# Nanobody design against the addiction module toxin RelE

Target, bacterial RelE: MAKKYVVVITPSAQKDLNEIKSYFTNVLKTSSNSVFEKFLEQVRILKNHPFTYSVHQDPLLKLIGYRVIPIDNYLMFYVVRGNVVQIHRVLYAKRNYMLLLGFEK

Starting nanobody, numbered sequentially along the chain: EVQLVESGGGVVQPGGSLRLSCVASRITGPPEFVAWYRQTPGNQRDWLATISLRSTAVYADSVKGRFTVSRDNAKNTVYLQMNSLRPEDTALYYCRDILNDYWGQGTLVTVSS

Here is the predicted structure of the unmutated complex.
Amino acid sequence: MAKKYVVVITPSAQKDLNEIKSYFTNVLKTSSNSVFEKFLEQVRILKNHPFTYSVHQDPLLKLIGYRVIPIDNYLMFYVVRGNVVQIHRVLYAKRNYMLLLGFEK
Amino acid sequence: EVQLVESGGGVVQPGGSLRLSCVASRITGPPEFVAWYRQTPGNQRDWLATISLRSTAVYADSVKGRFTVSRDNAKNTVYLQMNSLRPEDTALYYCRDILNDYWGQGTLVTVSS
Repeated sequence: MAKKYVVVITPSAQKDLNEIKSYFTNVLKTSSNSVFEKFLEQVRILKNHPFTYSVHQDPLLKLIGYRVIPIDNYLMFYVVRGNVVQIHRVLYAKRNYMLLLGFEK
Repeated sequence: EVQLVESGGGVVQPGGSLRLSCVASRITGPPEFVAWYRQTPGNQRDWLATISLRSTAVYADSVKGRFTVSRDNAKNTVYLQMNSLRPEDTALYYCRDILNDYWGQGTLVTVSS
């Protein structure tokens, strides 16, 4: 049997996803369906293959074990702890994500 | 589940030293990653350093060489040794359990002549 992981979307990641949906609807005036289908596809992959993406190169993110999945213009940040995959943030790729993760001034 | 309590803050002259403590007061064992932050009024909390359960540490450039984080897992305690203190180090200092996103209530450090 392939090993199964439980994928948990943290409150902060859920807030990020809600903000992305609102941005598409209210600013871009277009559907976010394609981006969200790609997020769901990655969640399905993470249930069985959470180590497909390597750990981030930043020394602090590497120490903690953050892995990053690019999805269109967004980055999904997650960690693996035991059989649990915790999705911590989903951020626009050009933002200062070190600041938004709480690791920079 | 995890409670964090900082202590060791106080008033010190420029050039002085202080050692802060962060005690985890639950029976669930020591936190895997602990970070120190500081905050001045009207500003966001600044990340200073993170230490792993195995005592591997990463520091912000602003404090590298002056601050040292260490831990004693038998005591469920993480320390921040602060040397060569400057007036701009005056702040409220917090520890954080990174993976569980728990924060202590902070300990005040004042660096003043």

All structures and binding effects described here come from computation, not from experiment.

## CDR3 and CDR1 contacts

The first variant carries R96T in the binder's CDR3 and ranks far lower in predicted binding than the starting design, which remains the reference. R96 only grazes target L101, G102 and F103, yet with threonine the complex has no reliable pose. Such light contacts do not explain the loss; the arginine may help hold the loop in shape.

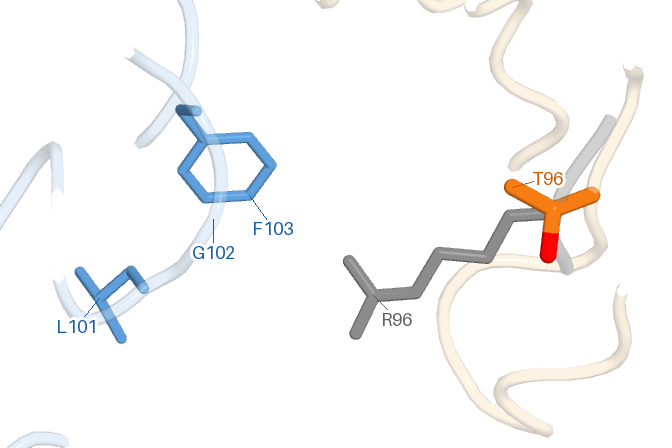
R96T beside target L101, G102 and F103, with the old side chain in gray, the new one in orange and target residues in blue. Here and below, any dashes link polar atoms that lie close in one sampled model; the description keeps to bonds found in a majority of the models.

With F33V in CDR1, computed binding goes up. The phenylalanine lies against target L63, I64 and R81, whereas valine keeps only I64. Since the smaller side chain does better while touching less, the ring may be too bulky for this spot. The F33V variant becomes the reference.

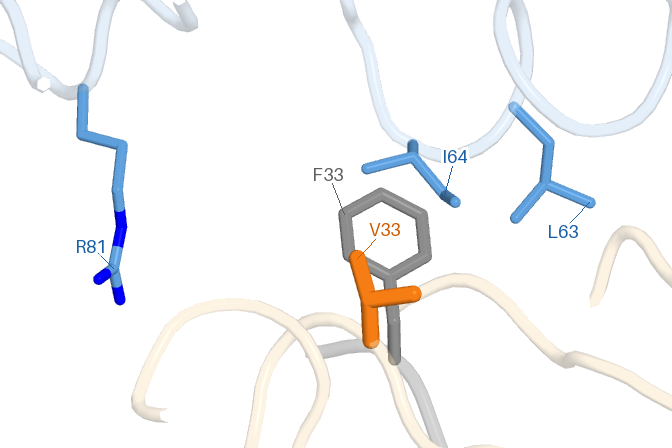
F33V with target L63, I64 and R81.

Combining E32R in CDR1 with L99F in CDR3 comes out behind in the prediction. Binder E32 forms a salt bridge with target R81, and arginine replaces it with two positive charges close together. F99 keeps leucine's contacts with target V79 and R81 and adds I64 and H88, while binder I98 loses I64. Contacts around target K105 also shift. Charge repulsion is a plausible cause, but this variant cannot separate the two mutations, and neither is kept.

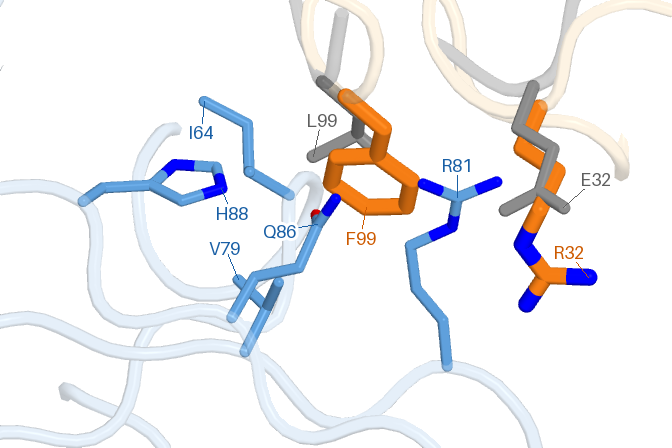
L99F and E32R among target I64, V79, R81, Q86 and H88.

The next variant pairs A57T in CDR2 with I98Y in CDR3, and it ranks higher. Binder residue 57 only brushes target L63, before and after. Tyrosine at 98 keeps isoleucine's packing against target I64 and F103, reaches Y66, and hydrogen-bonds to the backbone of L101. Binder V33 also picks up target L63, although W47 loses K105 and D46 ends up near the like charge of target E104. A ring with a polar tip suits a hydrophobic patch edged by backbone, so tyrosine is the likelier contributor, though it is not tested alone. Both mutations enter the reference.

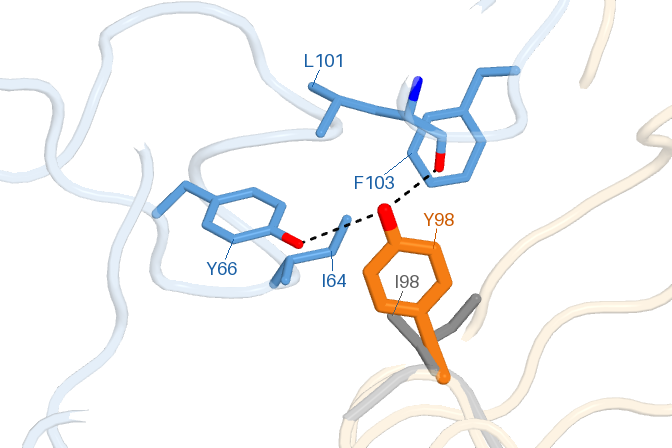
I98Y with target I64, Y66, L101 and F103.

S55G in CDR2, together with N100D in CDR3, comes out ahead in the prediction. Binder residue 55 has no lasting contact with the target as serine or glycine. At 100, asparagine's hydrogen bond to target R81 becomes a salt bridge from an aspartate of nearly the same shape. Added charge attraction would account for the gain, but an effect of glycine on the CDR2 loop cannot be excluded. Both are carried forward, giving a reference in which binder E32 and D100 each pair with target R81.

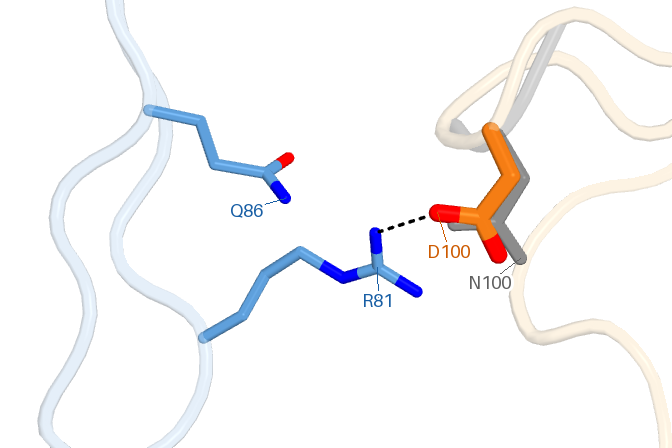
N100D near target R81 and Q86.

## Hydrophobic packing at binder positions 33, 98 and 99

Computed binding goes down with L99I in CDR3. In the reference, binder L99 rests against target V79, R81 and H88; isoleucine retains R81 and H88 but loses V79. The two side chains are equal in size and similarly hydrophobic, which suggests that the position of the branch matters here. L99 stays.

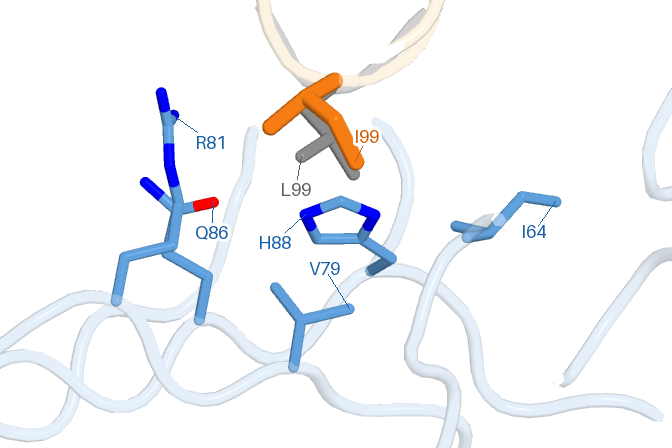
L99I among target I64, V79, R81, Q86 and H88.

Restoring two starting residues, through V33F and Y98I, puts the variant far behind in the prediction. Binder F33 touches target L63 and I64 just as valine does. I98 still packs against target I64 and F103, but gives up the tyrosine's packing and hydrogen bond with Y66 and its hydrogen bond to the L101 backbone. Binder R96 now bonds to that backbone, while T50 loses target L63 and V58 loses P59. Either mutation could contribute, and the reference is unchanged.

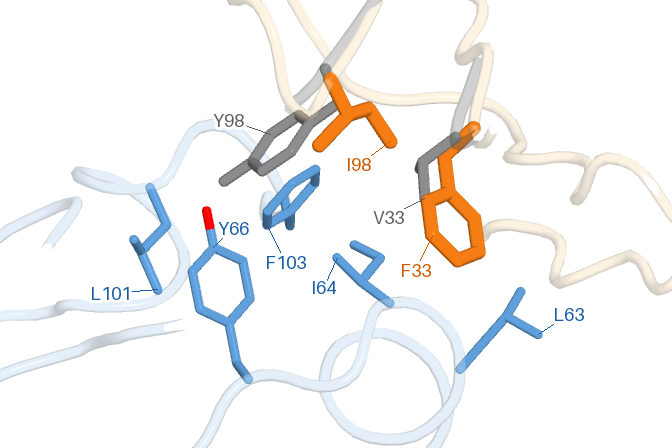
Y98I and V33F with target L63, I64, Y66, L101 and F103.

A variant with the CDR3 mutations Y98M and L99F ranks far lower. Methionine keeps only target F103, losing I64, Y66 and the tyrosine's hydrogen bonds, and binder V33 also loses I64. F99 meets the same target residues as leucine: V79, R81 and H88. The visible losses center on position 98, where a flexible chain seems a poor substitute for a rigid ring, though F99 may share the cost. Both are dropped.

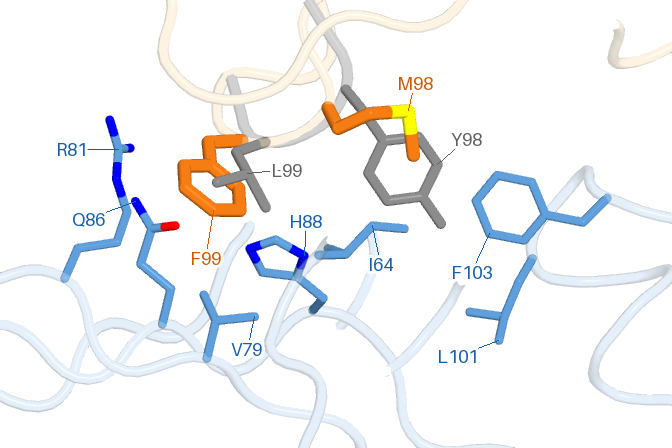
L99F and Y98M with target I64, V79, R81, Q86, H88, L101 and F103.

On its own, V33F comes out behind the reference in the prediction. Its contacts with target L63 and I64 persist, but CDR2 pays a price: binder T50 loses target L63, and V58 loses P59 and L63. The ring may crowd its neighbors away from this target helix. The drop is smaller than with V33F and Y98I together, implying that removing the tyrosine has a cost of its own. Valine is retained.

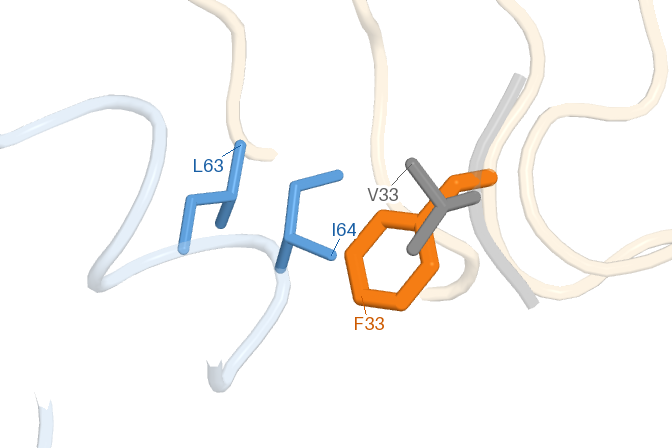
V33F against target L63 and I64.

When V33I is combined with Y98L, computed binding falls sharply. Binder I33 keeps valine's contacts with target L63 and I64. L98 covers target I64 and F103, but it misses Y66 and has no side-chain group able to make hydrogen bonds. This again points to the missing tyrosine, although the extra bulk at 33 is not tested separately. Neither mutation is adopted.

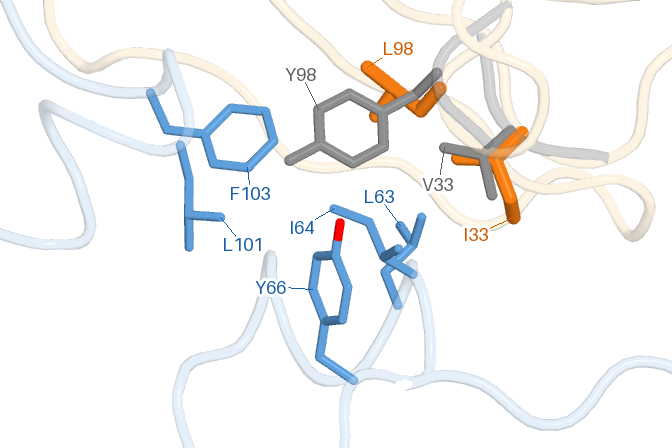
Y98L and V33I with target L63, I64, Y66, L101 and F103.

L99Q ranks far lower than the reference and is discarded. Leucine's packing against target V79, R81 and H88 gives way to a complex that cannot be placed with confidence. Although R81 and H88 carry polar groups, the site appears to favor a nonpolar partner for their carbon surfaces and for V79, and an amide may be costly to bury there.

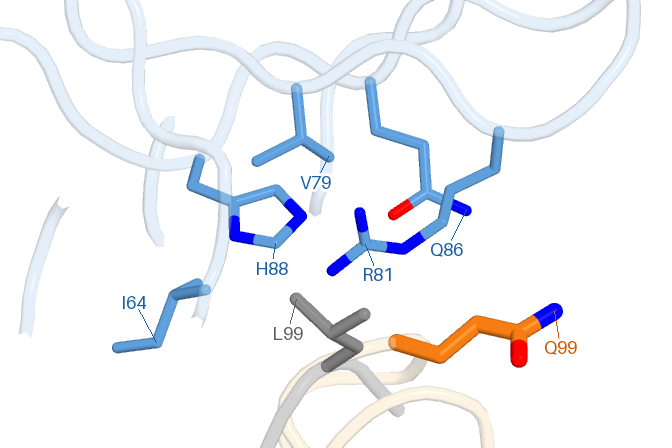
L99Q among target I64, V79, R81, Q86 and H88.

## CDR2 and CDR3 along the target surface

T50I in CDR2 comes out about level with the reference in the prediction. Binder T50 sits against target L60 and L63, and isoleucine extends this to I64 and F103. The hydrophobic surroundings evidently accommodate the larger group, but the added contacts bring no clear gain, for reasons they do not reveal. The reference keeps threonine.

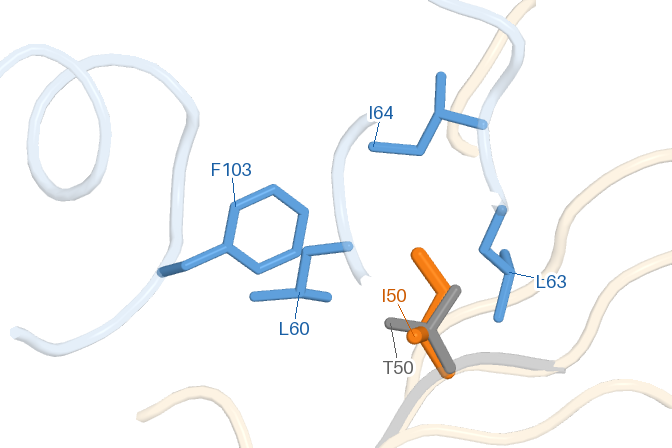
T50I with target L60, L63, I64 and F103.

With Y98R and D101P, both in CDR3, the variant ranks far lower. No trustworthy pose emerges, so there are no new contacts to read. Arginine puts a charge where binder Y98 packs against target I64, Y66 and F103. Binder D101 has no stable target contact, but proline would constrain the loop's backbone. Either could be responsible, and neither is kept.

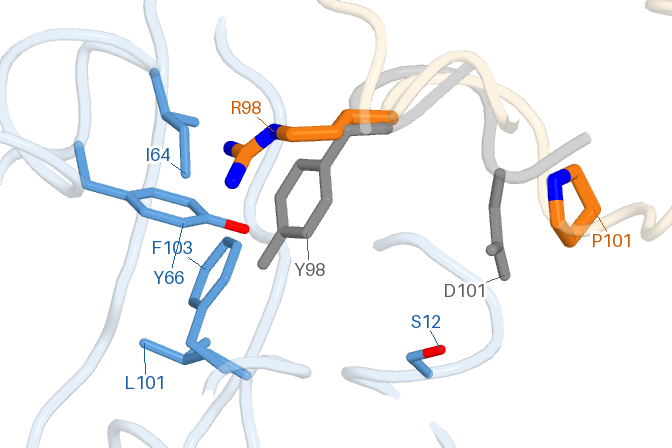
Y98R and D101P laid onto the earlier design's pose, with target S12, I64, Y66, L101 and F103.

Computed binding goes down for L99F alone. The ring keeps leucine's contacts with target V79, R81 and H88 and adds I64, so lost contacts are not the explanation. Taken with the isoleucine and glutamine variants, this suggests a site that favors leucine's particular shape as well as its hydrophobicity. It also means that the earlier E32R and L99F result cannot be assigned to charge repulsion alone. The reference stands.

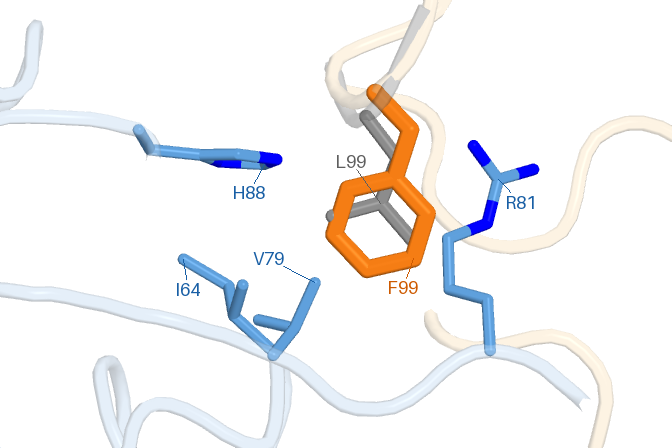
L99F with target I64, V79, R81 and H88.

The CDR2 mutation T50E falls far behind in the prediction. In place of threonine's contacts with target L60 and L63, there is no dependable pose at all. Given that isoleucine is tolerated, the likely problem is a carboxylate, which is costly to strip of water among hydrophobic side chains. T50 remains.

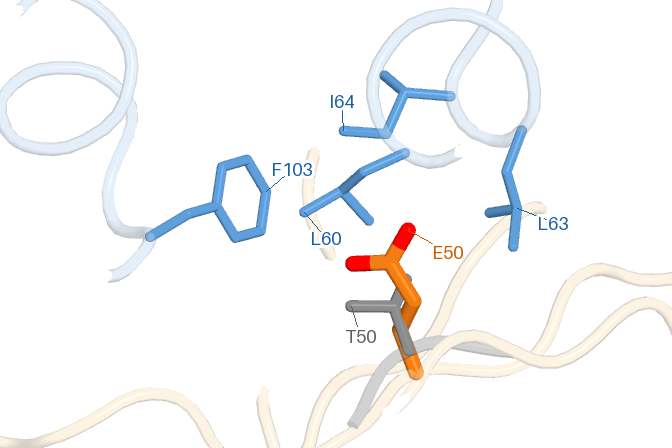
T50E laid onto the earlier design's pose, with target L60, L63, I64 and F103.

Pairing V58L in CDR2 with Y98I ranks far lower. Binder L58 touches target P59, L60 and L63, as valine does. I98 holds on to target I64 and F103 while losing Y66 and the hydrogen bond to the L101 backbone. The pattern matches the other aliphatic replacements of Y98, which makes that mutation the likelier cause and leaves the effect of V58L unresolved. The pair is set aside.

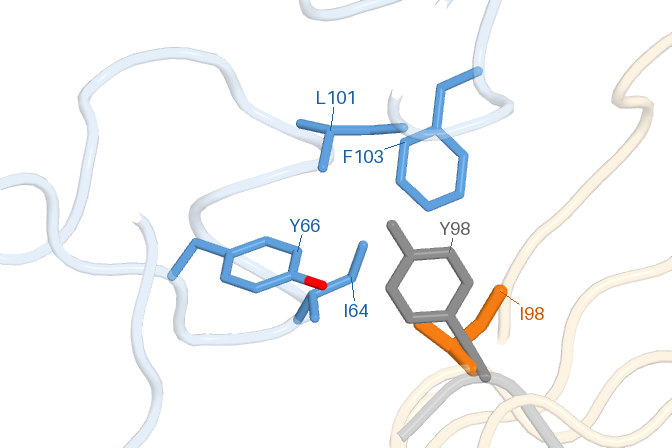
Y98I with target I64, Y66, L101 and F103.

## Acidic residues in CDR1 and CDR3

E32L in CDR1 comes out behind in the prediction. The salt bridge from binder E32 to target R81 disappears, and leucine makes only a glancing contact with that arginine. The glutamate's charge therefore seems useful even with binder D100 serving the same partner, and E32 is kept.

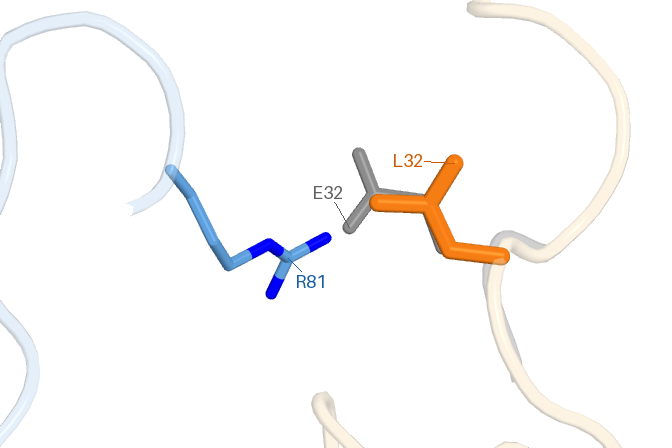
E32L next to target R81.

For D101P alone, computed binding goes down steeply, and the reference holds. Neither aspartate nor proline at this CDR3 position touches the target consistently, so contacts offer no explanation. Proline restricts the backbone and removes its amide hydrogen, which could distort the stretch carrying binder Y98, L99 and D100. Because this mutation suffices for a large loss, the variant that also carries Y98R says little about arginine at 98.

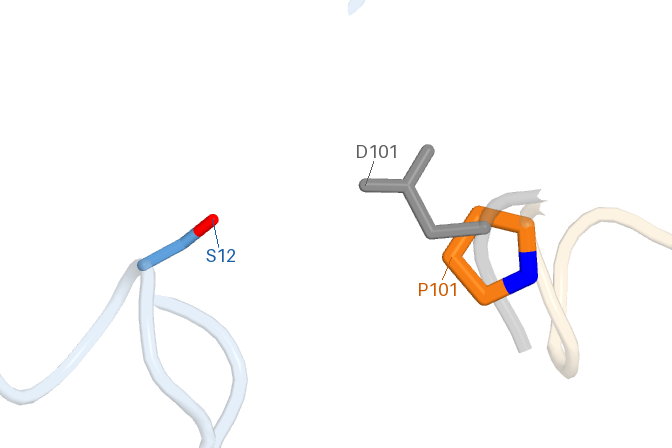
D101P with target S12.

## The interface as a whole

The best design carries F33V, S55G, A57T, I98Y and N100D. It ranks far higher in predicted binding than the starting nanobody, and its interface is modelled with confidence.

Final sequence: EVQLVESGGGVVQPGGSLRLSCVASRITGPPEVVAWYRQTPGNQRDWLATISLRGTTVYADSVKGRFTVSRDNAKNTVYLQMNSLRPEDTALYYCRDYLDDYWGQGTLVTVSS

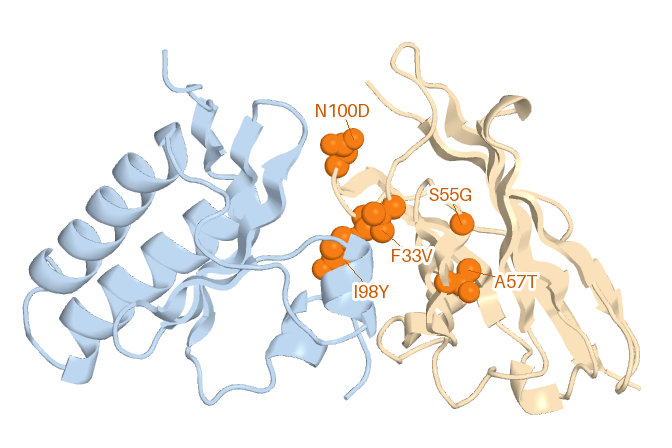
The whole final complex, with the target in pale blue, the binder in pale orange and side chains that differ from the start as orange spheres.

The predictions favor a binder that covers the hydrophobic surface formed by target P59, L60, L63, I64 and F103 with well-fitted side chains. Binder V33, W47, T50, S52, T56 and V58 provide much of this cover, while framework Y37 hydrogen-bonds to the backbone of target G102. Position 33 does better with valine than phenylalanine, and position 50 accepts threonine or isoleucine but not glutamate.

In CDR3, the models favor tyrosine at 98, which combines packing against target I64, Y66 and F103 with hydrogen bonds to Y66 and the L101 backbone. Every variant that replaces it ranks far lower, though each also carries another mutation. Position 99 prefers leucine against target V79, R81 and H88. Target R81 is best served by acidic partners, namely binder E32 and probably D100.

The predictions argue against a charge at binder position 50, a ring at 33 or 99, isoleucine or glutamine at 99, and loss of the acid at 32. They also favor keeping binder R96 and avoiding proline at binder position 101, even though these positions have little direct contact with the target.